Fitting a nanobody to an acidic helical surface

The target was an Fe-S metabolism associated domain-containing protein from Alphaproteobacteria. Its largely helical binding site posed a mixed chemical problem: carboxylates, which are costly to strip of water, lay beside aliphatic and aromatic side chains, with arginines close by.

Target sequence: MTDRPAISDLQEELIDDFALFDDWMDRYRYIIQMGDALPALSAEEMVDGNLLKGCQSQVWLLRGRSDEGRVQLRGTSDAAIVRGLVALMLRVYDDQPAQDILDHPPRFIAEIGLDEHLSPTRKNGLASMVSAIMDEARSAL

Starting nanobody: QVQLQESGGGLVQAGGSLRLSCAVSGISVRKGIFYWYRQAPGKQRELVAIIFLAGVTQYADSAKGRFTISRDNTKNTVYLQMDNLKPEDTAVYYCNARKKDTEYWGQGTQVTVSS

Backbone model:
């Protein structure tokens, strides 16, 4: 059995899940549930060096490599909806080959309507997360 | 193609537990959105629980805190763990899978909760 689904499949899963919801309150609830399932970070991990720039909420993003060279991501936030956005990004990109990350930008964001329904501040924070993930993938090549 | 077969129903006393299984063939449990529905005699079929593709779970108010939907990729099976059962939970329980615009239904398993 394959240990990690492809990025394109993970994005389609999110798109298909969100297609079941008729309104944005239900979609936000789903996003918050994703964030609530994120593993807690330790105090040693929640340091200023791991904070993302350009986010109004505090977002910690830990970036590393597996022994096989896959990009490894962990993260959290102090705000429930933003923590859910972190969870969405990690769902798609954690433990993936760097080249696959670069080849598959997060098209699900537009397809599920996040770019139309997030505040400008949250959209900027999401863009910062995407940039940080892509930068890590580039550095891993 | 996709086939769903429920099992694990039966007679149980109030306060007891049952685990229903939905054996899935023709699709990986990771590739469909899976539901448990139930239908009591003379009532409309009602949603009980959902497990989404990304693993998020949601429950009807009547099931929250007592029932747990889960899946096992190795056995290609979806489960409904039902705890603290009540006579009102007596129904035929159906597994349902949704993939894009197509739905698949199992034949159902009877759960009877005696007082």
């Amino acid at each position: 059995m394959t240990d990690r689904p492809a990025i394109s499949d993970l994005q389609e899963e999110l798109i298909d899940d969100f297609a079941l919801f008729d309104d944005w309150m239900d979609r936000y609830r789903y996003i918050i549930q994703m964030g609530d399932a994120l593993p807690a970070l330790s105090a040693e991990e929640m340091v200023d060096g791991n904070l993302l720039k350009g986010c109004q909420s505090q977002v910690w993003l830990l970036r590393g490599r597996s022994d096989e060279g896959r990009v490894q991501l962990r993260g959290t936030s102090d705000a429930a909806i933003v923590r859910g956005l972190v969870a969405l990004m990690l769902r798609v990109y954690d433990d993936q080959p760097a080249q696959d990350i670069l080849d598959h930008p997060p098209r699900f964001i537009a397809e599920i309507g996040l770019d139309e329904h997030l505040s400008p501040t949250r959209k900027n924070g999401l863009a910062s997360m995407v940039s940080a993930i892509m930068d890590e993938a580039r550095s891993a090549l | 193609q996709v086939q769903l077969q429920e099992s694990g129903g039966g007679l149980v006393q109030a306060g007891g537990s049952l685990r229903l299984s939905c054996a899935v063939s023709g699709i990986s449990v990771r590739k469909g959105i899976f539901y448990w529905y139930r239908q009591a005699p003379g009532k409309q079929r009602e949603l009980v629980a959902i497990i989404f593709l990304a693993g998020v779970t949601q429950y009807a108010d009547s099931a929250k805190g007592r029932f747990t939907i889960s899946r096992d990729n190795t056995k290609n099976t979806v489960y409904l763990q039902m705890d603290n059962l009540k006579p009102e939970d007596t129904a035929v329980y159906y597994c349902n899978a949704r993939k894009k615009d197509t739905e698949y239904w199992g034949q159902g398993t009877q759960v009877t909760v005696s007082s």

Residues are numbered sequentially along each chain, not by an antibody scheme. All structures and outcomes here were computed, and no statement about binding has been checked by experiment.

The starting nanobody made most of its contacts through CDR2, supported by CDR1. Each step applied one or two swaps to the current lead, initially this design, and was judged against it.

1. Swapping L53->M and V56->F in CDR2 was expected to reduce affinity sharply. L53 had rested against target E13, D16 and D17, and V56 against target Y30, Q33 and M34. The variant could not be placed reliably on the target. A flexible methionine or a bulky ring may have fitted poorly, but their effects were not separated.

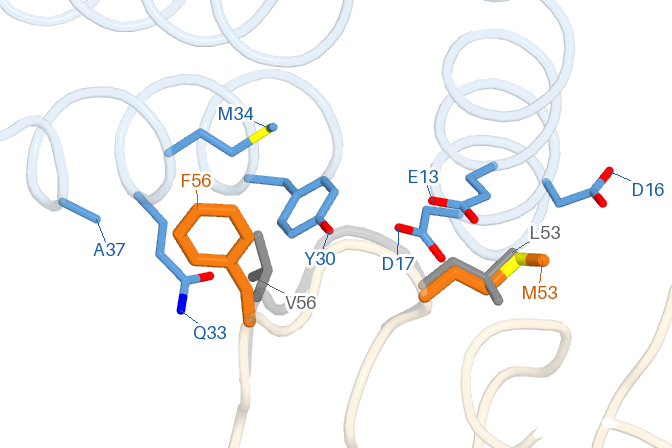
L53->M and V56->F near target E13, D17, Y30 and M34, with old side chains gray, new ones orange and target residues blue. Throughout, dashed lines are the polar contacts of just the one model drawn; only those that persist from model to model count as bonds in the text.

2. R30->E with Y35->R, both in CDR1, brought a large drop in expected affinity. R30 had formed a salt bridge with target E13, despite the like charge of target R91 nearby, while Y35 only grazed target L20. No dependable complex emerged. Glutamate would plausibly repel E13, although the second swap may also have contributed.

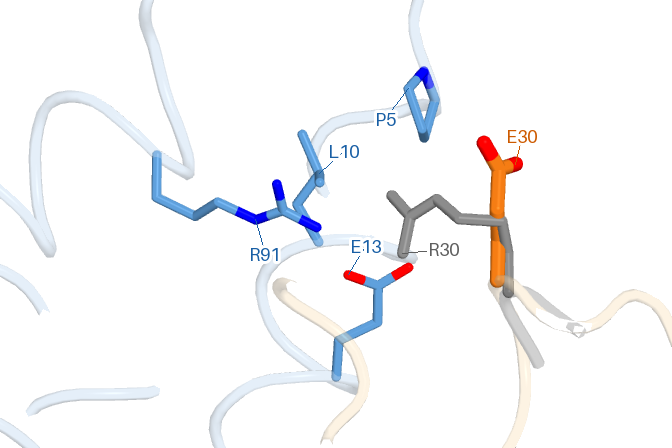
R30->E, overlaid on the earlier pose, with target E13 and R91.

3. The pair Y35->I and V56->W was expected to reduce affinity. Position 35 still only brushed target L20. W56 kept target Y30 and M34 but exchanged Q33 for R91, while binder I50 gained contact with L20 and binder K100 with D16. These additions did not explain the decline.

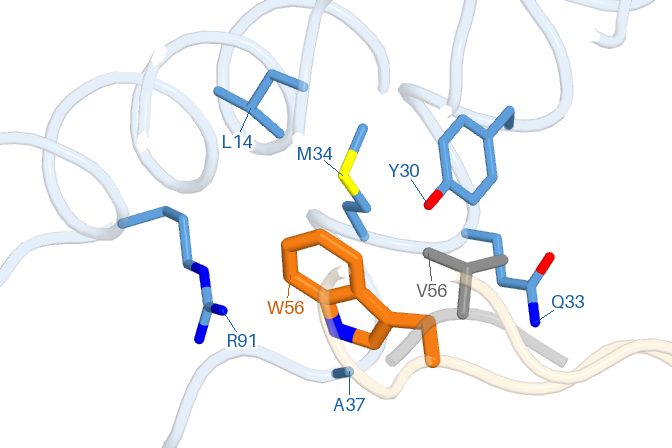
V56->W among target Y30, Q33, M34 and R91.

4. On its own, R30->Q was expected to weaken binding greatly, and it left the binding mode uncertain. Glutamine can form hydrogen bonds but cannot replace a salt bridge, which suggested that arginine's pairing with target E13 outweighed any repulsion from R91.

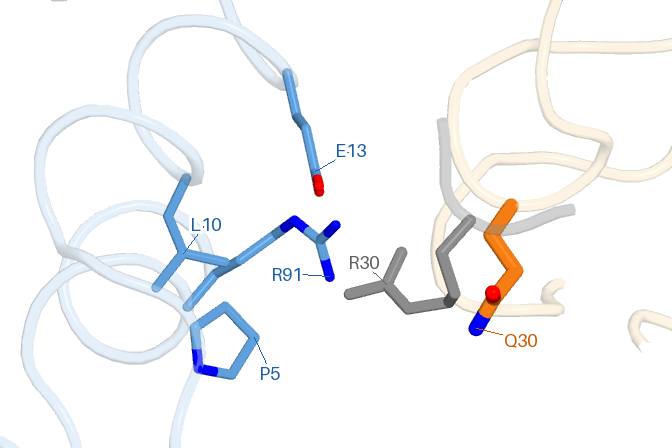
R30->Q beside target E13 and R91.

5. Predicted affinity fell steeply with F52->T and L53->R, and no convincing pose was found. F52 had lain against target D17, L20, F21 and Y30, a surface threonine is probably too small to cover. Arginine at 53 might seem suited to the nearby carboxylates, but it did not rescue the pair.

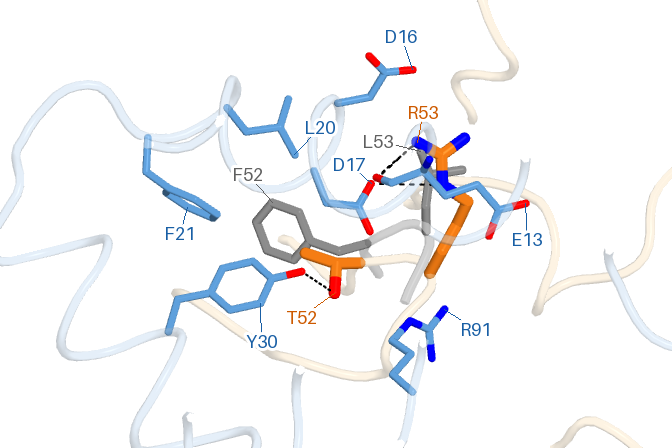
F52->T and L53->R with target E13, D16, D17, L20, F21 and Y30.

6. Two tyrosines, F52->Y and L53->Y, were expected to reduce affinity severely. The variant had no well-defined position on the target. Either the added hydroxyl at 52, near target F21 and Y30, or the larger ring at 53, beside the acidic helix, could have been responsible.

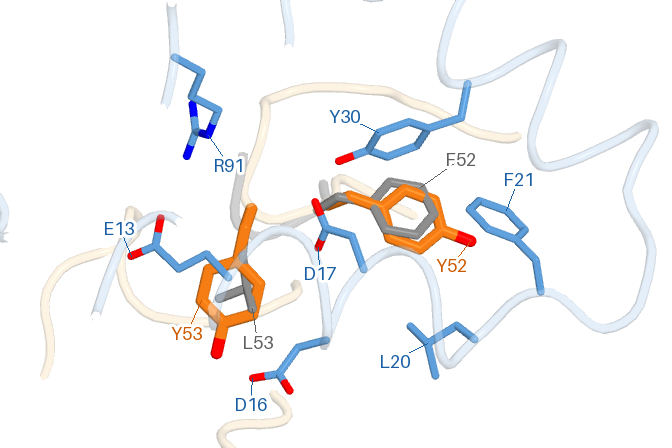
F52->Y and L53->Y near target E13, D17, F21 and Y30.

7. Combining I33->V with F52->T gave much lower expected affinity. Both original side chains had touched target L20, and both replacements were smaller. Lost nonpolar coverage was a reasonable explanation, though no reliable structure was available to show it.

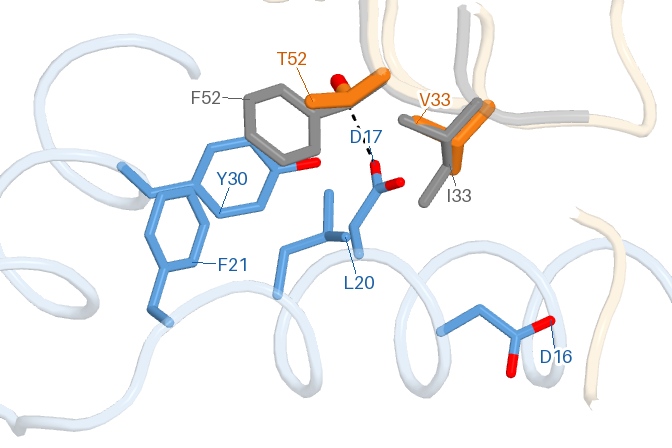
I33->V and F52->T around target L20, F21 and Y30.

8. L53->I together with A54->G was also expected to reduce affinity greatly, with no trustworthy pose. Both positions had made backbone hydrogen bonds to target D17, and A54 had touched target R91. Branching close to the backbone, or glycine's flexibility, may have unsettled this turn.

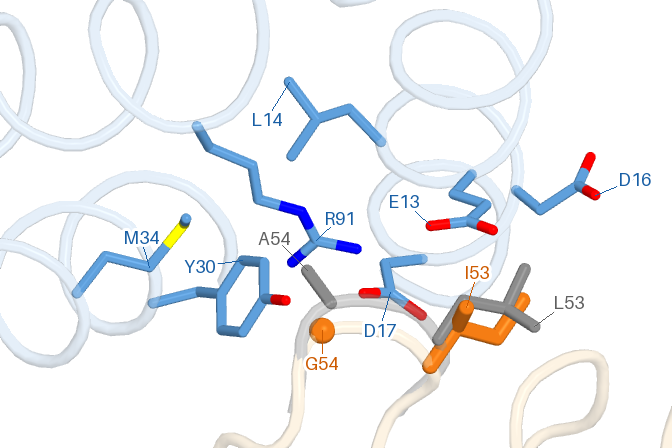
L53->I and A54->G with target E13, D17 and R91.

9. The single swap A54->F carried a heavy predicted cost in affinity, and the complex could not be modelled with confidence. With the backbone held against target D17 and the methyl group against R91, there was probably too little room for a ring.

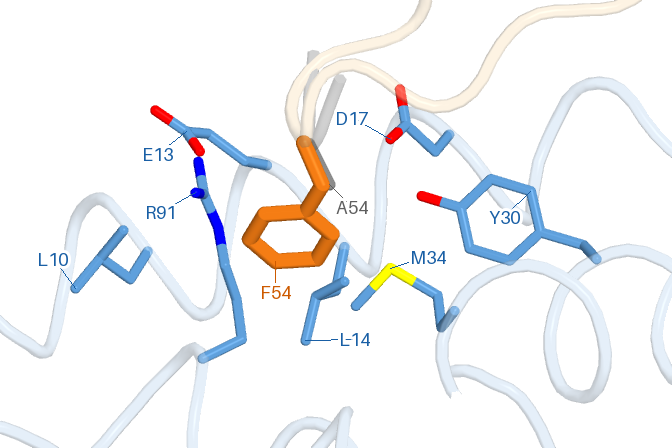
A54->F, overlaid on the earlier pose, among target L14, D17, M34 and R91.

10. R30->K, paired with R98->Y in CDR3, was expected to lower affinity markedly. No secure pose resulted. Lysine kept the charge that had paired with target E13 but lacked arginine's reach and hydrogen-bonding geometry. R98 had only skimmed target L20, yet its replacement could also have done the harm.

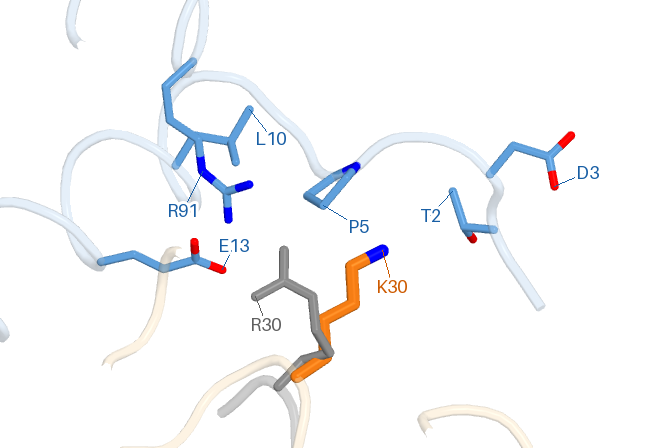
R30->K, overlaid on the earlier pose, near target E13 and R91.

11. With T57->Y and R98->L, expected affinity dropped far below that of the current lead, still the starting design. T57 had bonded to target Q33 through its backbone, which tyrosine could in principle also do. The variant's placement was uncertain, and the old contacts offered no clear cause.

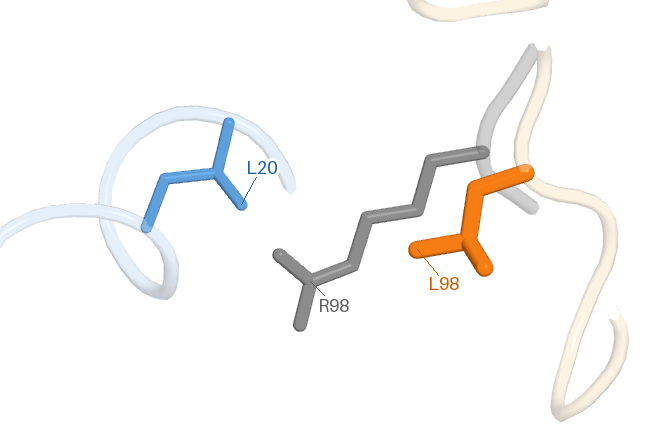
R98->L, overlaid on the earlier pose, beside target L20.

12. F34->L in CDR1 and K100->R in CDR3 were expected to enhance affinity. Neither original residue had a persistent target contact. L34 still had none, but R100 formed a salt bridge with target D16. That bridge was the likelier cause, although an indirect effect of L34 remained possible. Both swaps passed into the current lead.

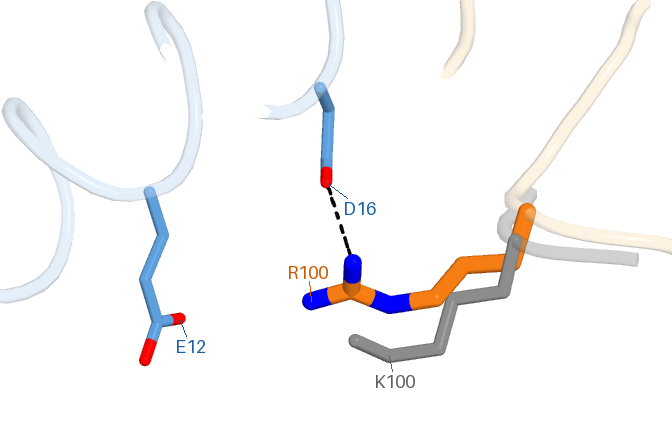
K100->R facing target E12 and D16.

13. The neighbouring swap K99->R was expected to enhance affinity greatly. K99 had made no lasting contact, whereas R99 lay against target D16 and formed a salt bridge with it. Binder R100 now packed against D16 too. Since net charge was unchanged, the gain probably came from the reach and flat, hydrogen-bonding face of the guanidinium group. This variant became the current lead.

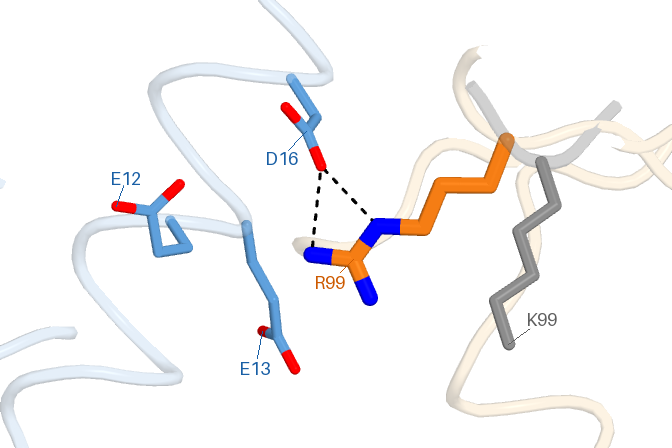
K99->R near target E12, E13 and D16.

14. Enlarging the ring by F52->W was expected to reduce affinity drastically, and no credible binding mode remained. The space bounded by target D17, L20, F21 and Y30 seemed to select for phenylalanine's size and shape, consistent with the earlier threonine and tyrosine variants.

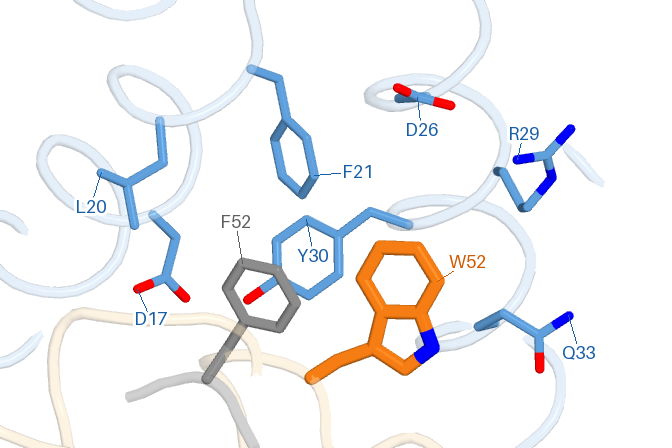
F52->W among target D17, L20, F21 and Y30.

15. Tested alone, L53->I caused a large loss of expected affinity. Isoleucine retained the packing on target E13 and D17 and the backbone bond to D17, but lost a backbone bond to R91 that L53 made in the current lead. Binder R99 also lost its bridge to D16, though binder A54 gained contact with R91. Moving the branch point apparently disturbed the surrounding polar network.

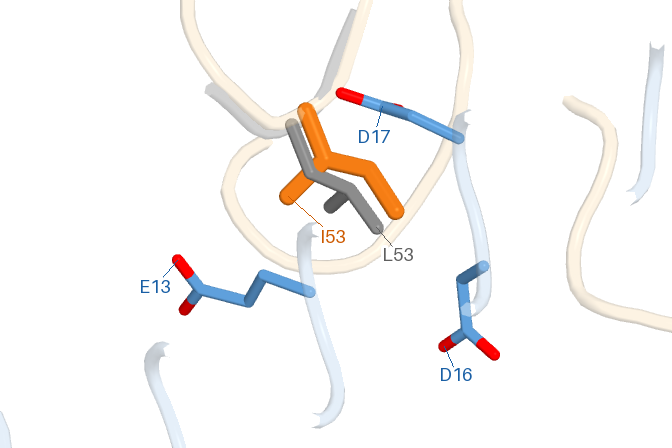
L53->I against target E13, D16 and D17.

16. G32->Y in CDR1 with Q58->M in CDR2 was expected to enhance affinity. Position 32 made no sustained target contact before or after. M58 gave up glutamine's hydrogen bond to target Q33 and settled against F21, R29 and Y30, where a flexible nonpolar chain suits the aromatic rings. Binder T57 added a hydrogen bond to Q33, and A54 touched R91. The contacts pointed to M58, but Y32 might have shaped its loop, and both joined the current lead.

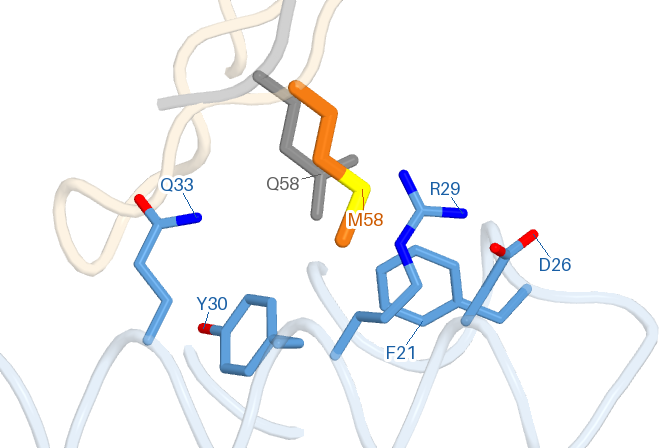
Q58->M with target F21, R29, Y30 and Q33.

17. Y35->R and R100->F were together expected to reduce affinity sharply. R35, like the tyrosine, hardly met target L20. F100 still leaned on D16 but could not make the salt bridges that R100 by then formed with target E12 and D16. The binder also lost the R30 bridge to E13, the L53 backbone bond to R91 and the A54 contact with M34. Removing charge from the acidic patch was a plausible cause, though not an isolated one.

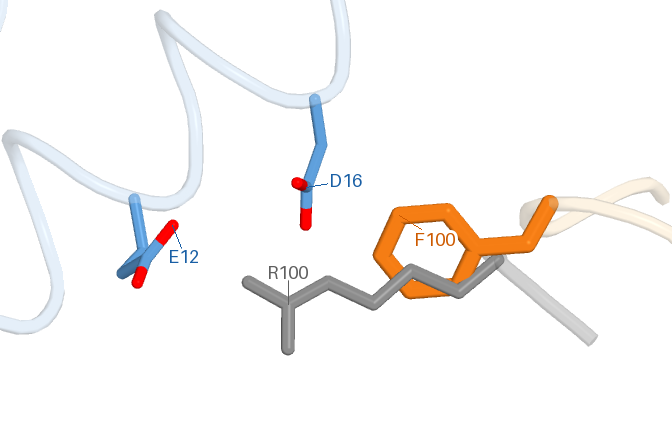
R100->F beside target E12 and D16.

The best design came from step 16 and carried G32->Y, F34->L, Q58->M, K99->R and K100->R. Its interface was modelled with confidence, and its expected affinity was far above that of the start.

Final nanobody: QVQLQESGGGLVQAGGSLRLSCAVSGISVRKYILYWYRQAPGKQRELVAIIFLAGVTMYADSAKGRFTISRDNTKNTVYLQMDNLKPEDTAVYYCNARRRDTEYWGQGTQVTVSS

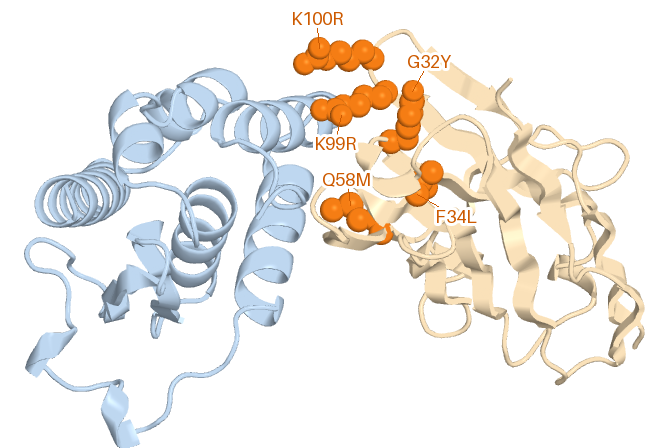
The final complex, with the target pale blue, the binder pale orange and the changed side chains as orange spheres.

The predictions favored arginine along the target's acidic helix, with binder R30 paired to E13, R99 to D16, and R100 to E12 and D16. They also favored a closely fitted CDR2: phenylalanine at 52 against target L20, F21 and Y30, leucine at 53, and a small alanine at 54, with the backbone of 53 and 54 bonded to D17. Around this core, binder I33 covered target L20, V56 met Y30 and M34, T57 bonded to Q33, and M58 extended the packing to F21 and R29.

The predictions argued against neutralizing position 30, enlarging 52 or 54, or changing the branching at 53. On weaker evidence from paired swaps, they also disfavored aromatic bulk at 56, loss of charge at 100 and replacement of R98. The computed gains came from keeping the core intact and adding suitable side chains at its edges.